# A nanobody against the helices and loops of an S4 domain

A surface that mixes hydrocarbon side chains with exposed peptide backbone poses a double problem. Its nonpolar parts favor a partner of complementary shape, while its polar groups give up water readily only if offered hydrogen bonds in return. This was the problem set by the target here, an RNA-binding S4 domain-containing protein from Bacillota, and the binder was a 126-residue nanobody. Every structure and every gain or loss in binding below was a computed prediction, unchecked by experiment.

Target sequence, possibly one domain of the protein: MTAKKIEITTEYIKLDSFLKFCGAALTGGQAKEMVKSGAVKVNNEICFQRGRKLKAGDEILIETAGARYVVEKKT

Starting nanobody: QVQLVESGGGLVQAGDSLRLSCAASGRTDSILLGGWFRQALGKEREFVAVIGLVAGRTYYTDSVKGRFTISRDNAKNTVYLQMNSLKPEDTAVYYCARDGGGPGWDPTDEGDYDYWGQGTQVTVSS

Here is the predicted structure of the unmutated complex.
């Protein structure tokens, strides 16, 4: 499955904000629940930190949904 | 350039079901969100439902929760709205919308959606 490229204009984006930014979560509550339940992997490791700073090249995976994203910097 | 075409509207009786379809064509690779809004005669357009096209999470306005189900078929670039237990209050023109996400995006704000269909009428008689 192909990772969805998500462009950011800042140096980083926090994980819970990223989930809303890309539409993986549609509310802040959904983003919080996804992270706290261990549903989200960053660079193939489960991440429980809502504030994890994501930078260009980071990959986000939600295996139960078959959803994979890669962070890219917009130039 | 994304074109959206709704279908499936019509005249039904209270308690009936309808399924709306929204087929997308054009450059859809950056589209992450599919939504439905509706506008009753003399009223402002209001949010109904939204789905994240990649991960499949959904969100609904309170008045349709439990009765309406939004879904998608990514192979067909189509988003659906299954409307069950229809009420006369559901009578409206239904619009599909699509967007690419981004900072500060709000699923209930029609101003946050870049692409819109032409609308399909749903009329529910008592």
């Amino acid at each position: 499955m192909t990772a969805k490229k998500i462009e950011i204009t800042t140096e980083y984006i926090k994980l819970d904000s990223f989930l809303k930014f890309c539409g993986a979560a549609l509310t802040g509550g959904q983003a919080k629940e996804m992270v706290k339940s261990g549903a989200v992997k960053v660079n193939n490791e489960i991440c429980f930190q809502r504030g994890r700073k994501l930078k260009a090249g980071d990959e986000i995976l939600i295996e139960t949904a078959g959803a994979r994203y890669v962070v890219e910097k917009k130039t | 350039q994304v074109q959206l075409v709704e279908s499936g509207g019509g005249l039904v009786q209270a308690g009936d079901s309808l399924r709306l379809s929204c087929a997308a064509s054009g450059r859809t690779d950056s589209i992450l969100l599919g939504g439905w809004f509706r506008q009753a005669l003399g009223k402002e357009r209001e949010f109904v439902a939204v789905i994240g096209l990649v991960a499949g999470r959904t969100y609904y306005t309170d008045s349709v929760k439990g009765r309406f189900t939004i879904s998608r078929d990514n192979a067909k670039n189509t988003v659906y709205l299954q409307m069950n237990s229809l009420k006369p209050e559901d009578t409206a023109v239904y619009y599909c919308a699509r967007d690419g996400g981004g900072p500060g995006w709000d699923p209930t704000d029609e101003g946050d959606y870049d692409y819109w269909g032409q609308g399909t009428q749903v009329t529910v008689s008592s």

Numbering ran sequentially along each chain, not by an antibody scheme. In the starting model, the nanobody's CDR1 loop lay against target K4, I6, C22 and G23. CDR2 covered target A24, L26, T27, Q30, M34, A67 and Y69, and CDR3 reached target F21. Each design was made from the best one so far, the incumbent, and compared with it. All swaps were in the nanobody.

## 1. Position 112 in CDR3

The first swap was D to Y at position 112, where the aspartate had no lasting contact with the target. The design underperformed the starting nanobody in silico by a wide margin and was dropped.

No reliable bound arrangement emerged. Exchanging a small acid for an aromatic ring might have disturbed the loop, but the contacts did not explain the loss.

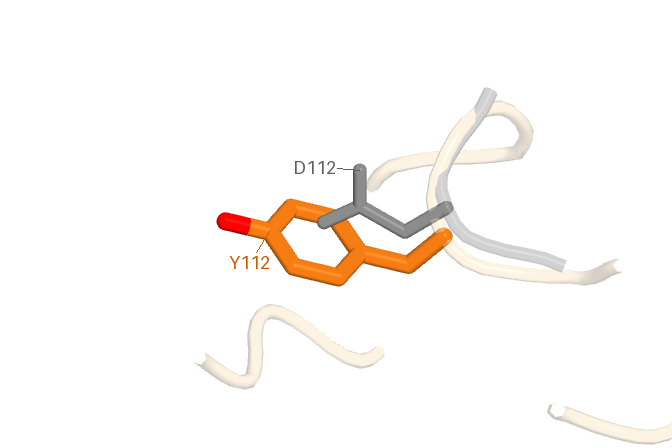
D to Y at position 112, laid onto the earlier pose, with the old side chain gray, the new one orange and no target residue (blue in the close-ups) near enough to draw. Here and below, any dashes link polar atoms that lie close in one sampled model; the text follows the consensus of the predictions, so the two can differ.

## 2. Position 99 in CDR3

Binder D99, which also had no persistent partner on the target, was the site of the next swap, D to S at position 99. In silico, this design outperformed the starting nanobody and became the incumbent.

The serine made no regular contact either, so any benefit was presumably indirect. Removing a negative charge near the base of CDR3 may have helped the loop settle.

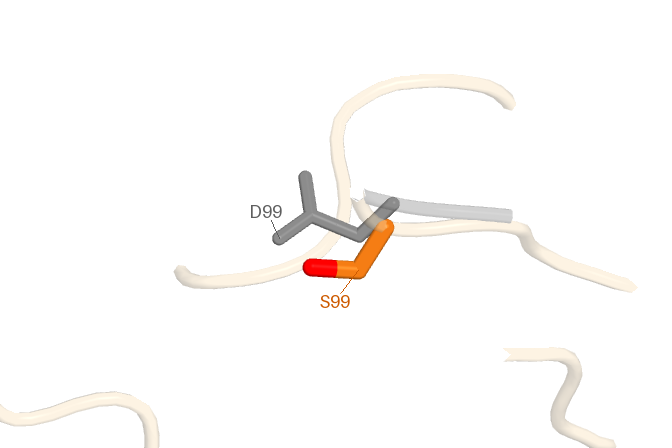
D to S at position 99, with no target residue close enough to be drawn.

## 3. Position 55 in CDR2

The swap A to G at position 55 removed a methyl group that had rested on target A24. The design underperformed badly in silico, and the alanine stayed.

The complex could not be modelled with confidence. The methyl probably filled a small nonpolar space, whereas glycine would leave it empty and make the loop more flexible.

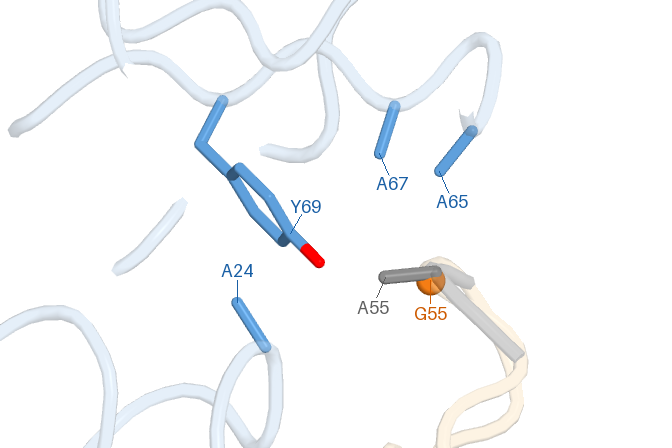
A to G at position 55, with target A24, A65, A67 and Y69.

## 4. Position 32 in CDR1

Binder L32 nestled against target K4, I6 and C22. Swapping L to I at position 32 changed its shape without changing its size. The result greatly underperformed the incumbent in silico and was discarded.

The isoleucine kept only C22, and neighboring binder L33 lost its contact with target G23. Isoleucine branches one carbon closer to the backbone than leucine, which likely shortened its useful reach and shifted the loop.

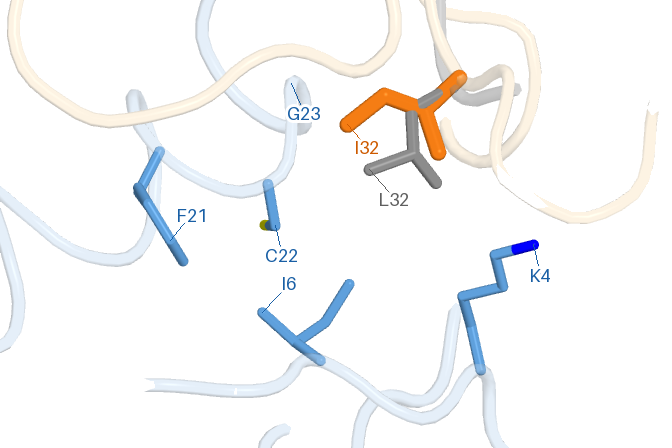
L to I at position 32, with target K4, I6, F21, C22 and G23.

## 5. Positions 52 and 103

This design combined G to R at position 52 with P to Q at position 103. The glycine, in CDR2, had just grazed target G23 and L26, while the proline, in CDR3, had leaned on target F21. Together the swaps underperformed heavily in silico, and neither was kept.

There was no trustworthy pose to inspect. An arginine could well have crowded the space beside the glycine, but this design alone could not divide the blame.

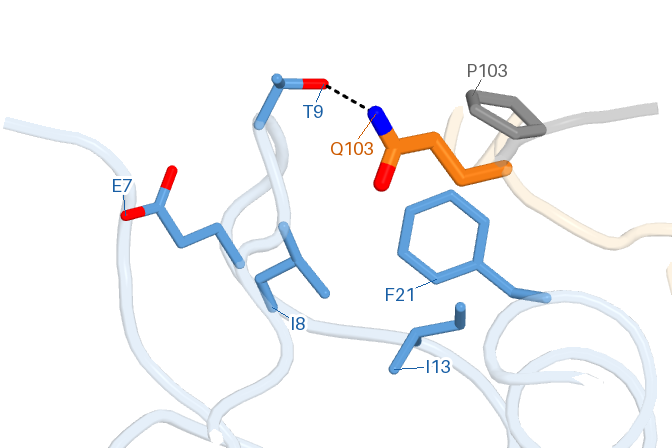
P to Q at position 103, with target E7, I8, T9, I13 and F21.

## 6. Position 57 in CDR2

The long side chain of binder R57 lay along target M34. With a swap of R to I at position 57, the design underperformed in silico, so the incumbent stood.

The isoleucine met target L26 and Q30 instead. These contacts apparently did not pay their way, perhaps because a branched hydrocarbon could offer no hydrogen bond to the polar groups nearby.

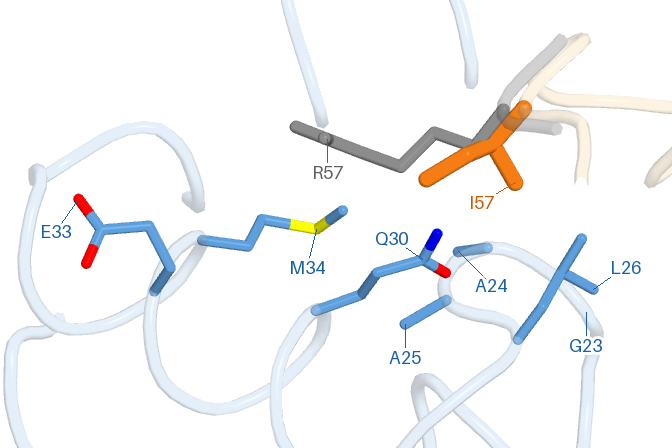
R to I at position 57, with target G23, A24, A25, L26, Q30, E33 and M34.

## 7. Position 55 in CDR2

Next came A to L at position 55, enlarging the side chain that touched target A24. In silico the design underperformed severely and was set aside.

Its placement on the target was uncertain. With both glycine and leucine faring poorly, the simplest inference was a space with room for about one methyl group.

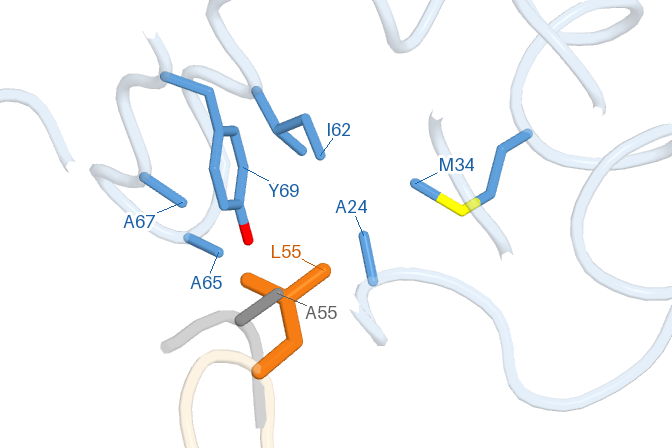
A to L at position 55, with target A24, M34, I62, A65, A67 and Y69.

## 8. Positions 32 and 33 in CDR1

Adjacent leucines changed together, L to R at position 32 and L to I at position 33. The former had contacted target K4, I6 and C22, and the latter target G23. The pair underperformed the incumbent in silico by a large margin, and both leucines remained.

No dependable pose was found. Arginine would bring a positive charge to a largely nonpolar patch beside a target lysine, a plausible liability, though its effect could not be separated from the isoleucine's.

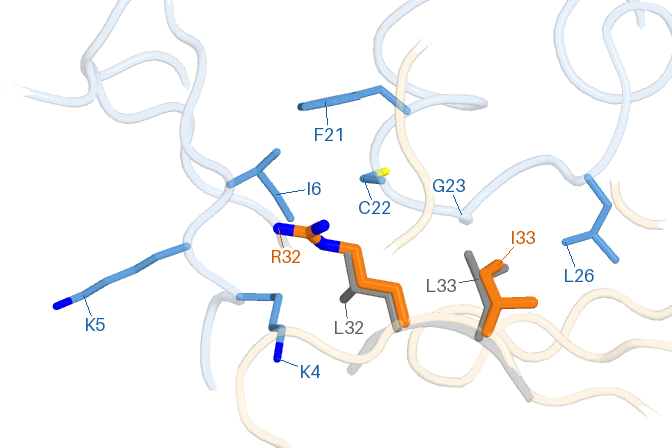
L to R at position 32 and L to I at position 33, with target K4, K5, I6, F21, C22, G23 and L26.

## 9. Position 102 in CDR3

Binder G102 formed a hydrogen bond with target F21, backbone to backbone. The swap G to L at position 102 gave a design that underperformed in silico and was not carried forward.

The hydrogen bond disappeared and the leucine only brushed F21, although binder P107 gained contact with target L26. Glycine probably allowed a close approach or a backbone conformation that leucine could not reproduce.

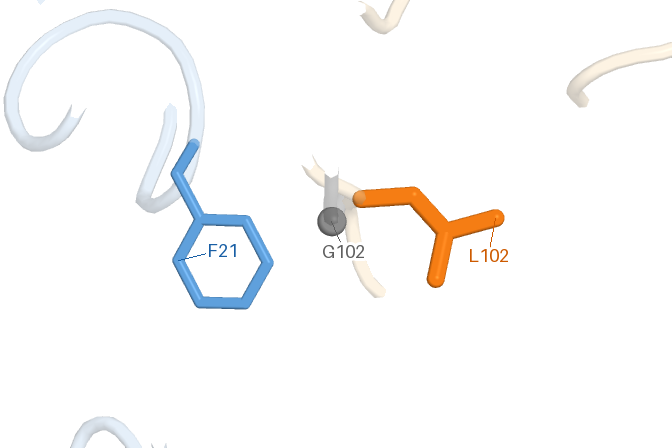
G to L at position 102, with target F21.

## 10. Position 32 in CDR1

Here the swap was L to Y at position 32, putting an aromatic ring where leucine had met target K4, I6 and C22. The design underperformed sharply in silico, leaving the incumbent in place.

The model gave no convincing bound arrangement. Taken with the isoleucine and arginine designs, this suggested a patch that suited leucine's particular shape, for which a large flat ring was a poor substitute.

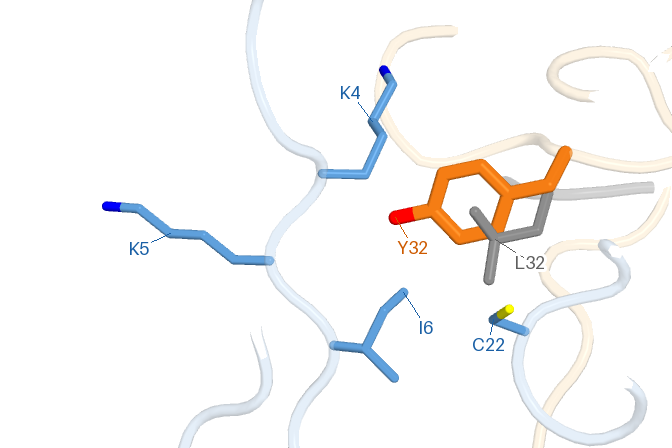
L to Y at position 32, with target K4, K5, I6 and C22.

## 11. Positions 32 and 103

This design paired L to I at position 32 with P to L at position 103. The original leucine had touched target K4, I6 and C22, and the proline target F21. The combination underperformed in silico and was rejected.

As in design 4, binder I32 retained only C22, and binder L33 came away from target G23. The new L103 still lay against F21. The loss was smaller than with the isoleucine alone, hinting that position 103 could benefit from a longer side chain.

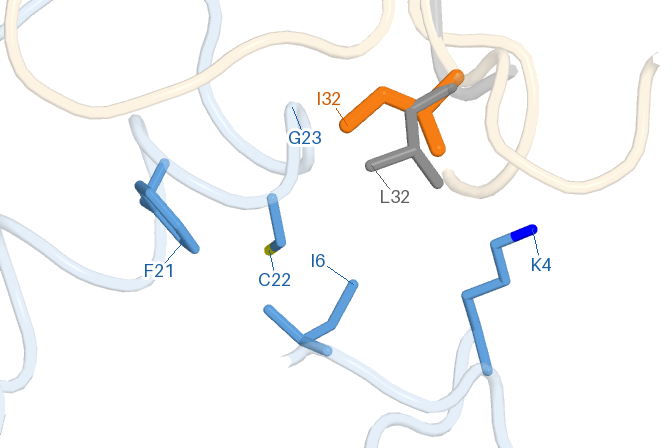
L to I at position 32, with target K4, I6, F21, C22 and G23.

## 12. Position 59 in CDR2

The ring of binder Y59 rested on target L26 and T27 before the swap of Y to R at position 59. In silico, the design greatly underperformed, and the tyrosine was retained.

The arginine reached the same residues, and binder R57 picked up contact with L26, so lost partners did not explain the result. A flexible, charged chain may have covered this surface less well than a rigid ring, at a higher cost in shed water.

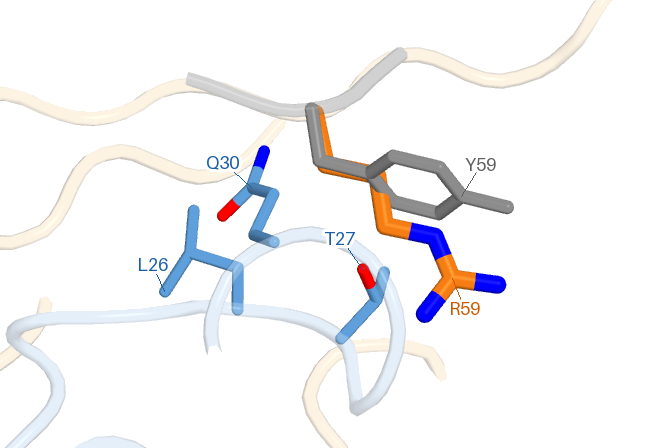
Y to R at position 59, with target L26, T27 and Q30.

## 13. Position 52 in CDR2

The swap G to S at position 52 added a small polar side chain where glycine had skimmed target G23 and L26. This design underperformed the incumbent markedly in silico and went no further.

No pose could be assigned with confidence. Even serine seemed too much here, whether through crowding or a change in loop conformation. The arginine at this position could therefore have sufficed to cause the loss in design 5.

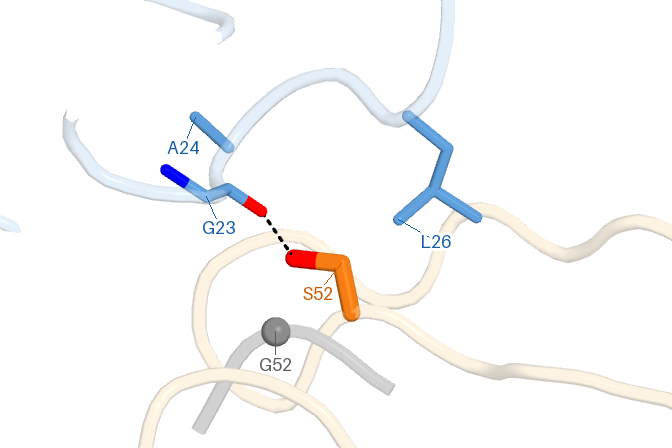
G to S at position 52, with target G23, A24 and L26.

## 14. Position 57 in CDR2

Swapping R to S at position 57 shortened the side chain that had lain along target M34. The design outperformed the incumbent in silico and replaced it, carrying S99 forward alongside S57.

The serine hydrogen-bonded to the backbone of target A24 and sat against L26. Isoleucine had also reached L26 and left M34, so the likely distinction was a small hydroxyl-bearing side chain able to satisfy the target's backbone.

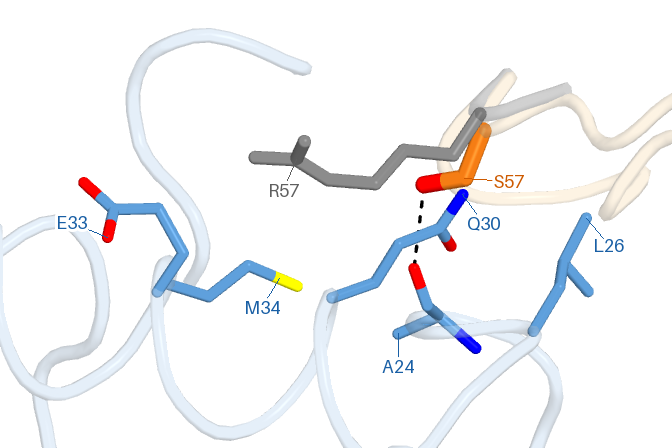
R to S at position 57, with target A24, L26, Q30, E33 and M34.

## 15. Positions 33 and 103

Two swaps were made together, L to M at position 33 and P to R at position 103. The leucine had covered target G23, and the proline target F21. In silico the pair outperformed the incumbent, and both were adopted.

The methionine preserved the G23 contact. The arginine lay against target I13 as well as F21 and hydrogen-bonded to T10 and the backbone of Y12. Its hydrocarbon stem and polar tip appeared well matched to this mixed surface, but neither swap was tested alone, so the gain belonged to the pair.

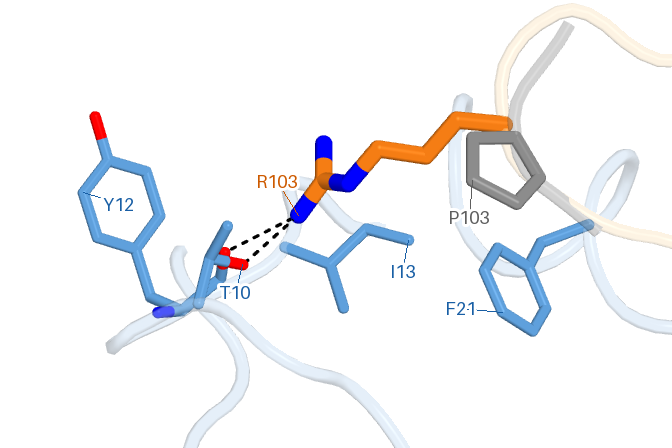
P to R at position 103, with target T10, Y12, I13 and F21.

## 16. Position 112 in CDR3

The swap D to Y at position 112 was repeated on the current incumbent, whose aspartate still had no stable target contact. The design matched the incumbent in silico, more or less, and was not adopted.

The tyrosine found no lasting partner either. The swap had been very costly in design 1, so its effect seemed to depend on the rest of the nanobody, although the contacts did not show how.

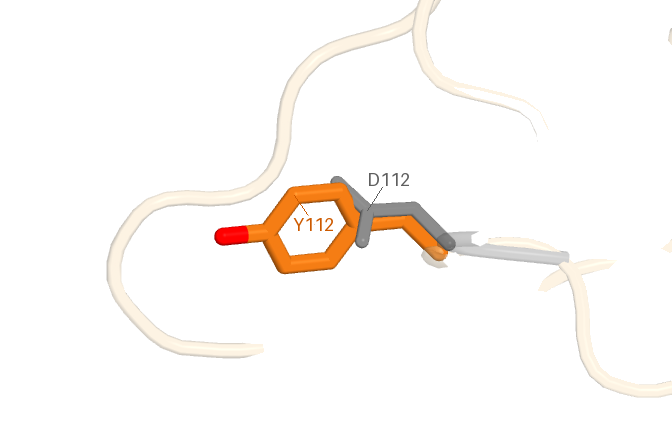
D to Y at position 112, with no target residue near enough to be shown.

## What this target wants

The best overall was design 15, which far outperformed the starting nanobody in silico and had a confidently predicted interface. It carried M33, S57, S99 and R103.

Final nanobody: QVQLVESGGGLVQAGDSLRLSCAASGRTDSILMGGWFRQALGKEREFVAVIGLVAGSTYYTDSVKGRFTISRDNAKNTVYLQMNSLKPEDTAVYYCARSGGGRGWDPTDEGDYDYWGQGTQVTVSS

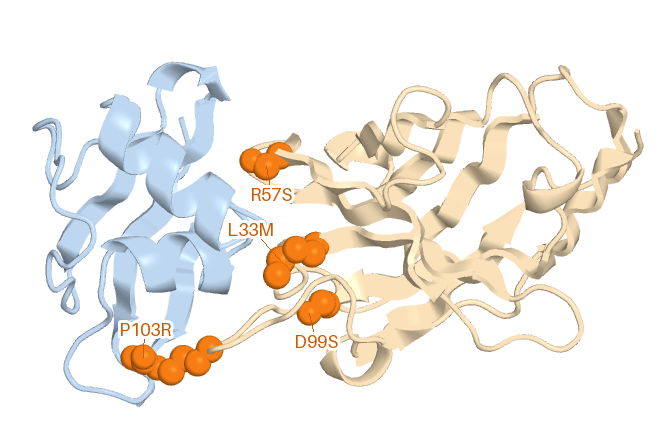
The final complex, with the target pale blue, the binder pale orange and the side chains that differ from the start as orange spheres.

The predictions favored close nonpolar fit supported by hydrogen bonds, many of them involving backbone. In CDR1, that meant leucine at position 32 against target K4, I6 and C22, with methionine or leucine at 33 over G23. In CDR2, it meant glycine at 52, alanine at 55 against target A24, serine at 57 bonded to the A24 backbone, and tyrosine at 59 over L26 and T27. In CDR3, the models favored serine over aspartate at 99, glycine at 102 for the backbone bond to target F21, and, in company with M33, arginine at 103 reaching T10, Y12, I13 and F21.

Several positions that were never varied completed the modelled interface. Binder D29 and T58 made backbone hydrogen bonds with target K4 and Q30 respectively, binder V54 touched target K4, A67 and Y69, and binder V50 and W105 touched target L26.

The predictions argued against adding side chains at 52 or 102, resizing the alanine at 55, reshaping the leucine at 32, placing isoleucine at 57, or trading the ring at 59 for arginine. At these positions, size and shape appeared to matter more than added hydrocarbon.